The target is an AsnC family transcriptional regulator from Sulfitobacter.

Target sequence: MSTCVFIQIRCRPGTTYKVAEAITLREIHSELYSTSGDFDLMMKAYIPSDKDVGVYINDNLLDIEGIERSLTTMTFKVF

Starting antibody Fv, with VH and VL each numbered sequentially: VH: QVQLVESGAEVKKPGSSVKVSCKASGGNFLKYAISWVRQAPGRGLEWMGRFGPRRSTANYAQNFPGRVTITADKSTSTVYMELRSLTSDDTAVYYCARISNSLALDVWGQGTMVTVSS VL: AIRMTQSPSTLSASVGDRVTITCRASQTIGSSLAWYQQKPGKAPKLLIYDASKLHSGVPSRFSGSGSGTEFTLTISSLQPDDFATYYCQQYKLFTPSTFGQGTRLEIK

The predicted pose of the binder on its target:
């Protein structure tokens, strides 16, 4: 099974599309959008339920060059 | 410490198929996409396609219409490239290479020589 | 597909020379451009990525510049180990990747 999370990503200026390319090639997203506001990207991802969410994100997302910070929103119930 | 080790050289007849393997070690197999690149003797590099092992997503160069299939076996951390309907123009060294954090090809296999002759 | 054209096709130079190899894309690729060095019988080796960033372990005499459609690889002072063939590669997302035809750097 998997856990649905939403991850907002703030990128260093000029790097947003490069970060999006890296995410796309790693195939860690189910959906990925560029956004306005305090963050540059919004990602929906499904984390394997046998994995620690924080470790998974750290190992598979946060080493991409250009990411300044991220904010993960956990989900509980689908309606 | 990441290494890509390819299968051995092959001699093939026109019209047949070849399947080259690329075994990854020393890294996170699902994290990085793999590209296939070939080089005919005395010629330049020719990109063939790429493969994302996490979702088994493949993208192919247009100059191999319907002839290339890239697959993987996650349990052995191995990517395969199959080229069908071989002609003598397909005689080349076939490389696998990892798409790194830089999005460039930072780790390459040693190359697999495929010779197509009658 | 985005065509990549390198010039010159062959370059003769001496140890100590400064050399420049150029690569032109048929349409803009931003900075999604890498340079590779290849010696006979060996796999290519990454030198430069993102048009201008030096890959780990590559000597600082190598540098890259350019954006959009025009790119250069410069070797500031040639060493004996630098005689090889050089390839550019575009890797713009959502298009098939392509390589330039190569530039062979020979000893004069």
């Amino acid at each position: 099974m998997s856990t649905c999370v939403f991850i907002q990503i703030r990128c260093r200026p000029g790097t947003t599309y490069k970060v999006a390319e890296a995410i796309t090639l790693r195939e860690i997203h189910s959906e990925l959008y560029s956004t306005s506001g305090d963050f540059d990207l919004m990602m929906k991802a499904y984390i394997p339920s046998d994995k620690d969410v924080g470790v998974y994100i750290n190992d598979n997302l946060l080493d991409i060059e250009g990411i300044e910070r991220s904010l993960t929103t956990m989900t509980f119930k689908v309606f | 410490q990441v290494q890509l080790v390819e299968s051995g050289a092959e001699v093939k007849k026109p019209g047949s198929s070849v399947k080259v393997s690329c075994k990854a070690s020393g890294g996170n197999f699902l994290k990085y996409a793999i590209s296939w690149v070939r080089q005919a003797p005395g010629r330049g590099l020719e990109w063939m396609g790429r493969f994302g092992p996490r979702r088994s997503t493949a993208n192919y160069a247009q100059n191999f219409p319907g002839r290339v299939t890239i697959t993987a076996d996650k349990s052995t951390s191995t990517v395969y490239m199959e080229l069908r309907s071989l002609t003598s123009d397909d005689t080349a060294v076939y490389y696998c290479a990892r798409i790194s954090n830089s999005l460039a090809l930072d780790v390459w296999g040693q190359g697999t020589m495929v010779t197509v002759s009658s | 597909a985005i065509r990549m054209t390198q010039s010159p096709s062959t370059l003769s130079a001496s140890v100590g020379d400064r050399v420049t190899i150029t690569c032109r894309a048929s349409q803009t690729i931003g900075s999604s451009l890498a340079w590779y060095q290849q010696k006979p019988g060996k796999a290519p080796k990454l030198l430069i990525y993102d048009a201008s960033k030096l890959h780990s372990g590559v000597p600082s005499r190598f540098s890259g510049s350019g954006s959009g459609t025009e790119f250069t690889l410069t070797i500031s002072s040639l060493q004996p180990d630098d005689f090889a063939t050089y390839y550019c590669q575009q890797y713009k997302l959502f298009t098939p990747s392509t390589f330039g035809q190569g530039t062979r750097l020979e000893i004069k």

Every structure and binding outcome here comes from prediction, and none has been measured.

Problem: Does VH Pro53Arg, in CDR-H2, improve predicted recognition of the target over the reference (the best design so far, initially the starting Fv)?

Solution: No, predicted recognition worsens. VH Pro53 only grazes the target's loop residue Glu27, whereas arginine packs against it and adds a salt bridge and a backbone hydrogen bond. Next door, however, VH Arg54 shifts toward the target's His29 and loses its contacts with Arg26, Ile28 and Tyr56. Proline restricts the backbone, so it may help hold CDR-H2 in a useful shape.

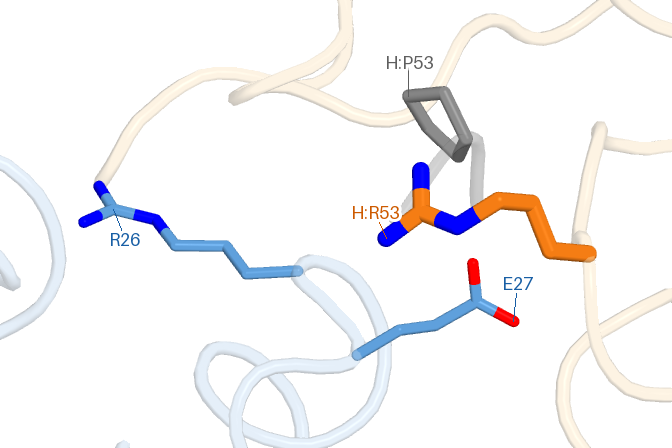
VH Pro53Arg near the target's Arg26 and Glu27, with the old binder laid onto the new pose, the old side chain gray, the new one orange and target residues blue. In every panel, a dashed line is a polar contact in that particular model; the description keeps to bonds found in a majority of the models.

Problem: Where does the VH Lys31Arg variant, edited in CDR-H1, land relative to the reference in predicted binding?

Solution: Far below it. Like lysine, arginine forms a salt bridge with the target's Asp63, hydrogen-bonds to the backbone of Asp59 and packs against the like-charged Arg26. Elsewhere, CDR-L3 gains contacts while VL Ser32 loses its hydrogen bond to the target's Lys18. These shifts do not explain so large a drop, but they show that conserving charge is no guarantee.

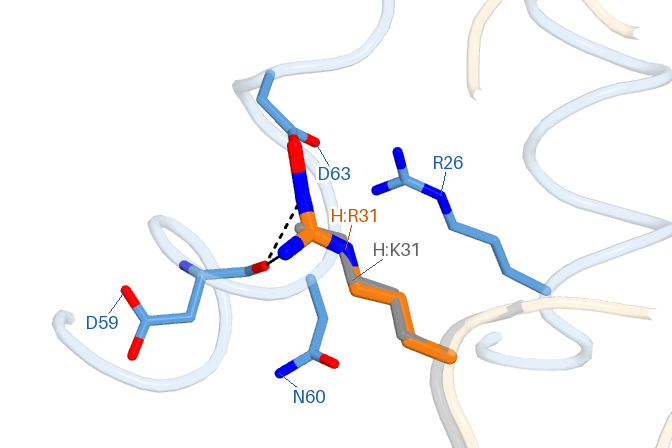
VH Lys31Arg with the target's Arg26, Asp59, Asn60 and Asp63.

Problem: Is predicted binding worse or better with VH Arg54Tyr, in CDR-H2?

Solution: Much worse. In the reference, VH Arg54 packs against the target's Glu27 and Ile28 and hydrogen-bonds to Glu27, Tyr56, Asn60 and the backbone of Arg26. With tyrosine, the complex cannot be modelled with confidence. A rigid ring probably cannot replace a long, flexible side chain that donates hydrogen bonds in several directions.

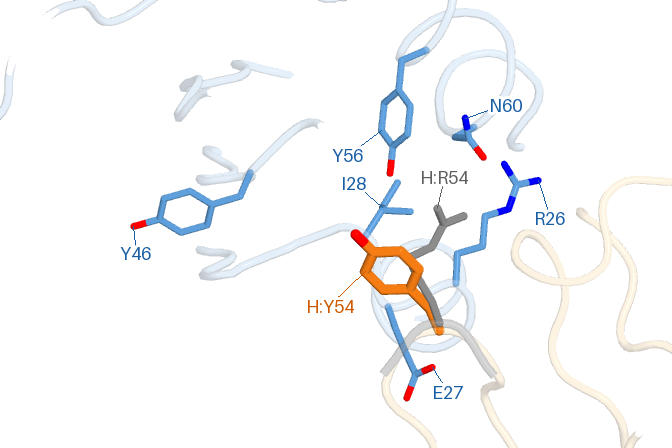
VH Arg54Tyr with the target's Arg26, Glu27, Ile28, Tyr56 and Asn60.

Problem: Do VH Lys31Arg, VH Thr57Ile and VL Ser32Lys together improve predicted recognition?

Solution: No, it worsens sharply, and no reliable binding arrangement emerges. Isoleucine lacks the hydroxyl with which VH Thr57 bonds to the target's Glu27. VL Ser32 hydrogen-bonds to the target's Lys18, which a lysine might repel. Since VH Lys31Arg is already very damaging alone, the cost of the other edits is unknown.

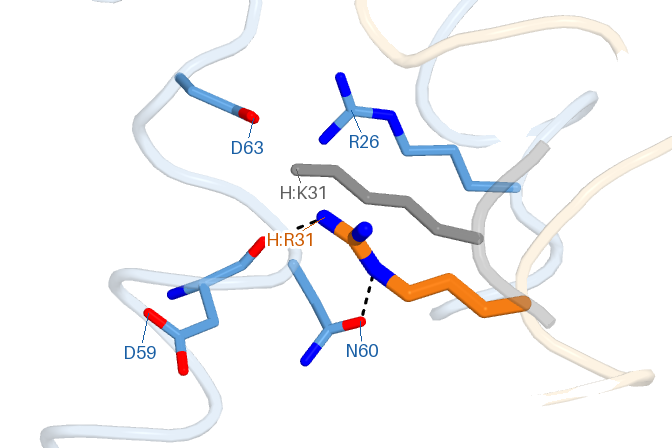
VH Lys31Arg, one edit of this variant, with the target's Arg26, Asp59, Asn60 and Asp63.

Problem: Where do predictions place the variant with VH Ser102Asn, VL Tyr49Trp and VL Phe94Trp relative to the reference?

Solution: Above it, so all three edits carry forward in a new reference. The old side chains make little or no contact. Now VH Asn102 in CDR-H3 and VL Trp49 in the framework pack against the target's Glu65, while VL Trp94 in CDR-L3 reaches Thr24.

VH Asn101 trades its hydrogen bond to the target's Arg26 for bonds to the backbone of Asp63 and Glu65. VL Ser31 replaces VL Ser32 in bonding to the target's Lys18, and VL Lys53 loses its salt bridge with the target's Glu65. Larger side chains plausibly fill gaps at the rim, though no single edit can take the credit.

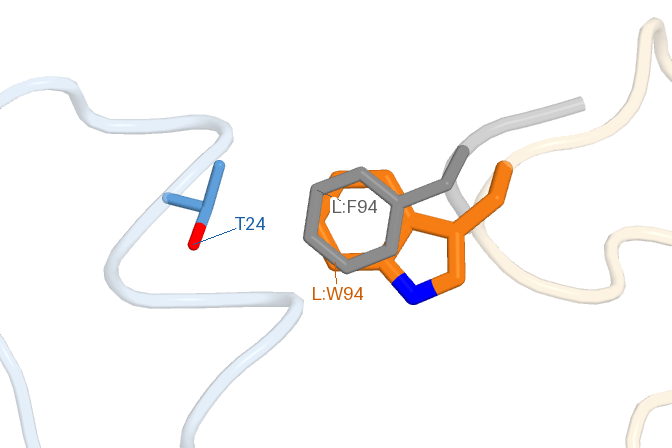
VL Phe94Trp with the target's Thr24.

Problem: Is predicted binding worse or better with VH Pro53Ile?

Solution: Worse. Like arginine earlier, isoleucine gains a backbone hydrogen bond to the target's Glu27. But VH Asn101 abandons the backbone of the target's Asp63 and Glu65 and returns to Arg26, and VH Leu103 slips off the target's Lys18. With both a charged and a hydrophobic replacement faring worse, proline's backbone constraint seems the likeliest reason to keep it.

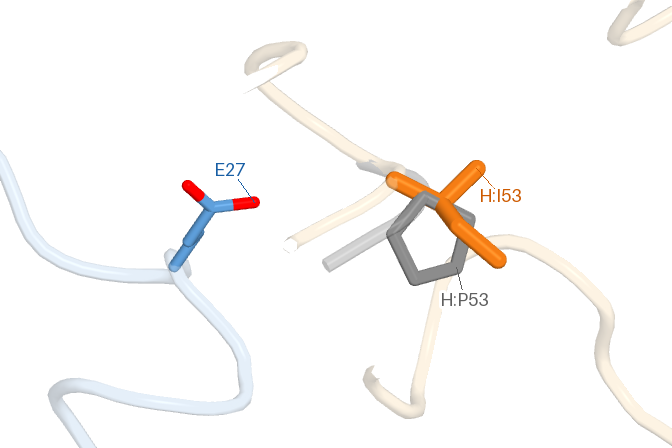
VH Pro53Ile with the target's Glu27.

Problem: Does combining VH Lys31Val, VH Arg50Lys and VH Asn101Ser improve predicted recognition?

Solution: No, it declines. VH Val31 packs against the target's Arg26 and Asn60 but gives up the Asp63 salt bridge and the Asp59 hydrogen bond. VH Lys50 still packs against the target's Leu25 and adds a salt bridge with Glu21, while VH Ser101 preserves the bonds to the backbone of the target's Asp63 and Glu65. The lost charge at VH 31 is a plausible cause, but it is not tested alone.

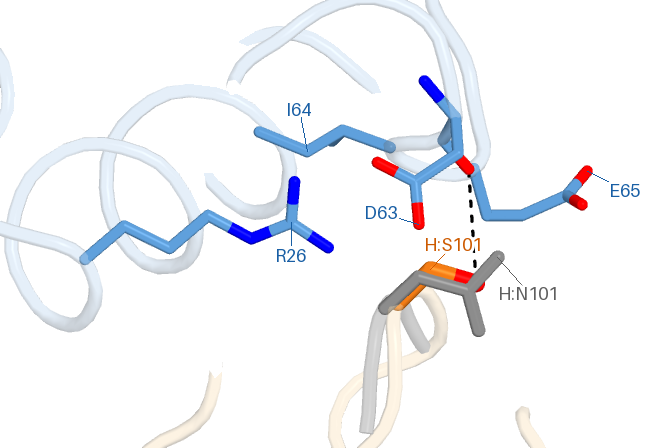
VH Asn101Ser with the target's Arg26, Asp63, Ile64 and Glu65.

Problem: Where does the VH Gly52Arg variant, edited in CDR-H2, land against the reference in predicted binding?

Solution: Above it, and it becomes the reference. Glycine hardly reaches the target's Glu27. Arginine forms a salt bridge with that residue, packs against it and Leu25, and hydrogen-bonds to the backbone of Thr24, although VH Arg54 loses its backbone bond to the target's Glu27. Arginine seems well suited to this junction of helix and loop, offering a nonpolar stem to the leucine and a positive tip to the glutamate.

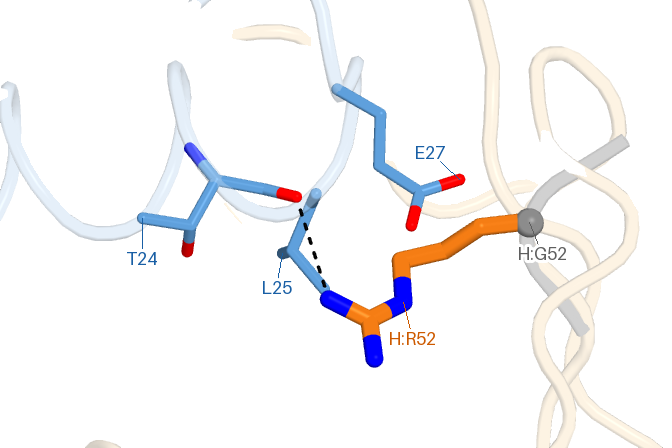
VH Gly52Arg with the target's Thr24, Leu25 and Glu27.

Problem: Is predicted binding worse or better with VH Arg55Gly, VH Asn102Ser and VL Leu93Val?

Solution: Worse. VH Gly55 keeps its own backbone bond to the target's Glu27, but loses arginine's packing there and its bonds to the backbone of Glu27 and His29. VH Ser102 only brushes the target's Glu65, and VL Val93 falls short of the target's Glu21. The VH Arg52 salt bridge also disappears. Each edit shortens a contacting side chain, so lost reach is a reasonable explanation for the group.

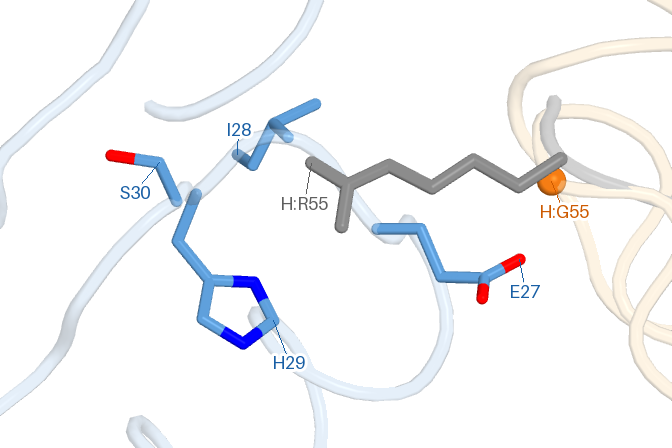
VH Arg55Gly with the target's Glu27, Ile28, His29 and Ser30.

Problem: Does VH Leu103Ile, in CDR-H3, improve predicted recognition?

Solution: No, it is about unchanged, and the reference keeps leucine. Leucine lies against the target's Lys18, Glu21 and Ala22, whereas isoleucine meets Ala22 and Leu25. VL Leu93 also gains contact with the target's Leu25. This helix face appears to accept either hydrophobic shape, with one patch of packing exchanged for another.

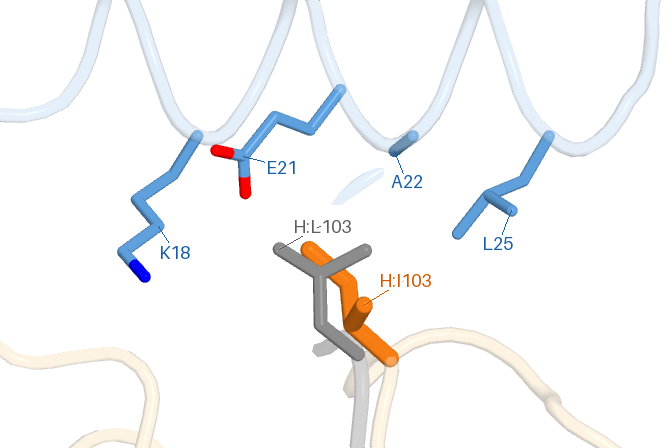
VH Leu103Ile with the target's Lys18, Glu21, Ala22 and Leu25.

Problem: Where is the variant with VH Ser56Gly, VH Thr57Phe and VH Asn101Leu predicted to land relative to the reference?

Solution: Far below it. VH 56 stays marginal with either residue. VH Phe57 loses threonine's hydrogen bond to the target's Glu27, and VH Leu101 no longer holds the backbone of the target's Asp63 and Glu65. VH Arg52 also releases the target's Thr24. Hydrophobic side chains probably suit these polar sites poorly, though their separate costs are unknown.

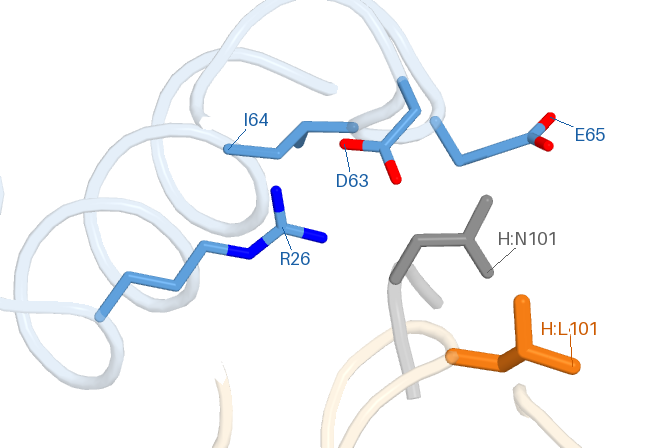
VH Asn101Leu with the target's Arg26, Asp63, Ile64 and Glu65.

Problem: Is predicted binding worse or better with VH Tyr32Leu, in CDR-H1?

Solution: Much worse. Tyrosine only skims the target's Arg26 and Asp63, and leucine makes no lasting contact. Farther off, VH Ala33 and VH Ile99 replace VH Arg50 against the target's Leu25, VH Leu103 leaves the target's Ala22, and VL Ser31 loses its bond to the target's Lys18. The ring may brace the surrounding loops, since its direct contacts hardly account for the drop.

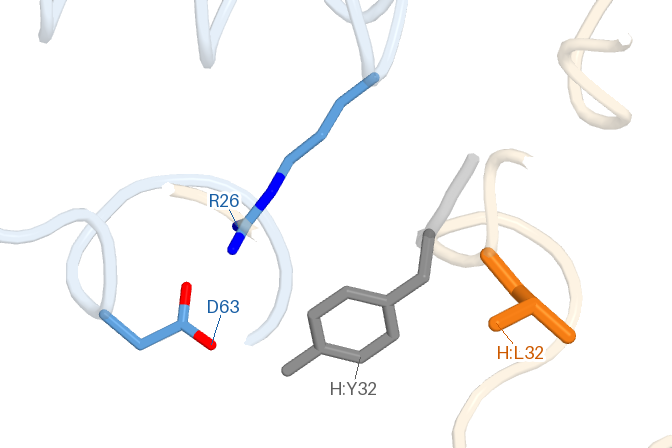
VH Tyr32Leu with the target's Arg26 and Asp63.

Problem: Does VL Lys92Tyr, in CDR-L3, improve predicted recognition?

Solution: Yes, predicted recognition improves, and the edit joins the reference. Neither side chain steadily touches the target. New packing appears elsewhere: VL Leu93 on the target's Tyr17, VH Ile99 on its Leu25 and VH Asn101 on its Asp63. The benefit is presumably indirect, perhaps from better seating of the loops, but the contacts do not establish a cause.

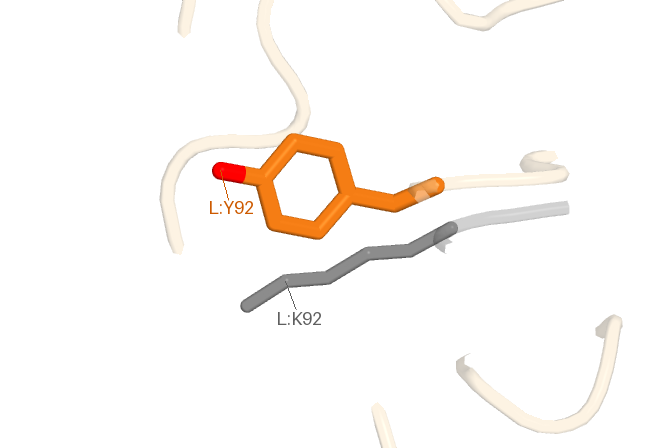
VL Lys92Tyr, with no target residue near enough to be drawn.

Problem: Where do predictions put the variant with VH Tyr32Leu, VL Ser31Leu and VL Leu93Tyr relative to the reference?

Solution: Far below it. VH Leu32 again makes no lasting contact. VL Leu31 cannot supply serine's hydrogen bond to the target's Lys18, and VL Tyr93 keeps the packing on the target's Tyr17 and Glu21 but not Lys18. VH Tyr32Leu alone already causes a large drop, so the VL edits cannot be judged separately.

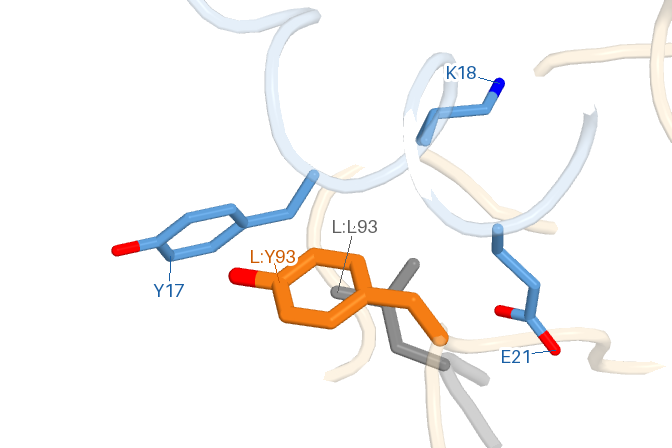
VL Leu93Tyr with the target's Tyr17, Lys18 and Glu21.

Problem: Is predicted binding worse or better with VH Arg52Gly, VL Ser32Ala and VL Trp94Phe?

Solution: Worse. VH Gly52 loses the salt bridge with the target's Glu27, the bond to Thr24 and most contact with Leu25. VL Ala32 gives up only a faint touch on the target's Lys18. VL Phe94 retains contact with the target's Glu21 and packs against Thr24 in place of Ala20. Losing VH Arg52 probably matters most, given its benefit when introduced alone.

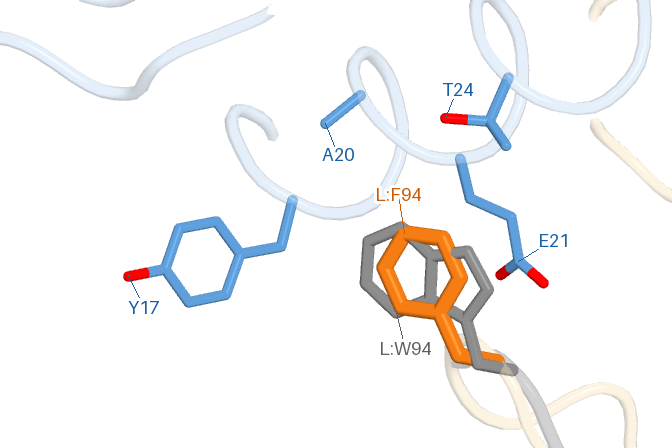
VL Trp94Phe with the target's Tyr17, Ala20, Glu21 and Thr24.

The best design overall carries VH Gly52Arg, VH Ser102Asn, VL Tyr49Trp, VL Lys92Tyr and VL Phe94Trp. It has a confidently modelled interface and is predicted to bind far better than the starting Fv.

Final sequence: VH: QVQLVESGAEVKKPGSSVKVSCKASGGNFLKYAISWVRQAPGRGLEWMGRFRPRRSTANYAQNFPGRVTITADKSTSTVYMELRSLTSDDTAVYYCARISNNLALDVWGQGTMVTVSS VL: AIRMTQSPSTLSASVGDRVTITCRASQTIGSSLAWYQQKPGKAPKLLIWDASKLHSGVPSRFSGSGSGTEFTLTISSLQPDDFATYYCQQYYLWTPSTFGQGTRLEIK

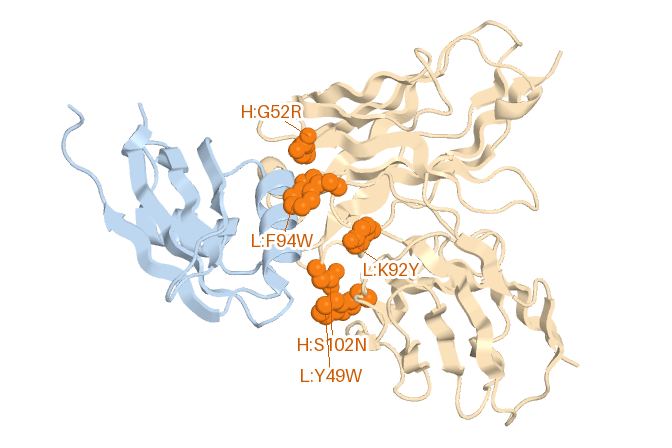
The whole final complex, with the target pale blue, the binder pale orange and side chains that differ from the start as orange spheres.

Around the target's Glu27 loop, the predictions favor long, positive hydrogen-bond donors: VH Arg52, VH Arg54 and probably VH Arg55, accompanied by the hydroxyl of VH Thr57. Along the target's helix from Tyr17 to Leu25, they favor hydrophobic packing from VL Leu93, VL Trp94 and leucine or isoleucine at VH 103, with VL Asp50 and VL Ser31 as polar partners for the target's Lys18. At the target's Asp63 and Glu65, they favor lysine at VH 31, a small polar residue at VH 101, and packing from VH Asn102 and VL Trp49.

The predictions also favor VH Pro53, VH Tyr32 and VL Tyr92, despite their little or no direct contact. They argue against arginine at VH 31, tyrosine at VH 54 and leucine at VH 32 and, less conclusively, against shortening contacting side chains or replacing polar partners with hydrophobic ones.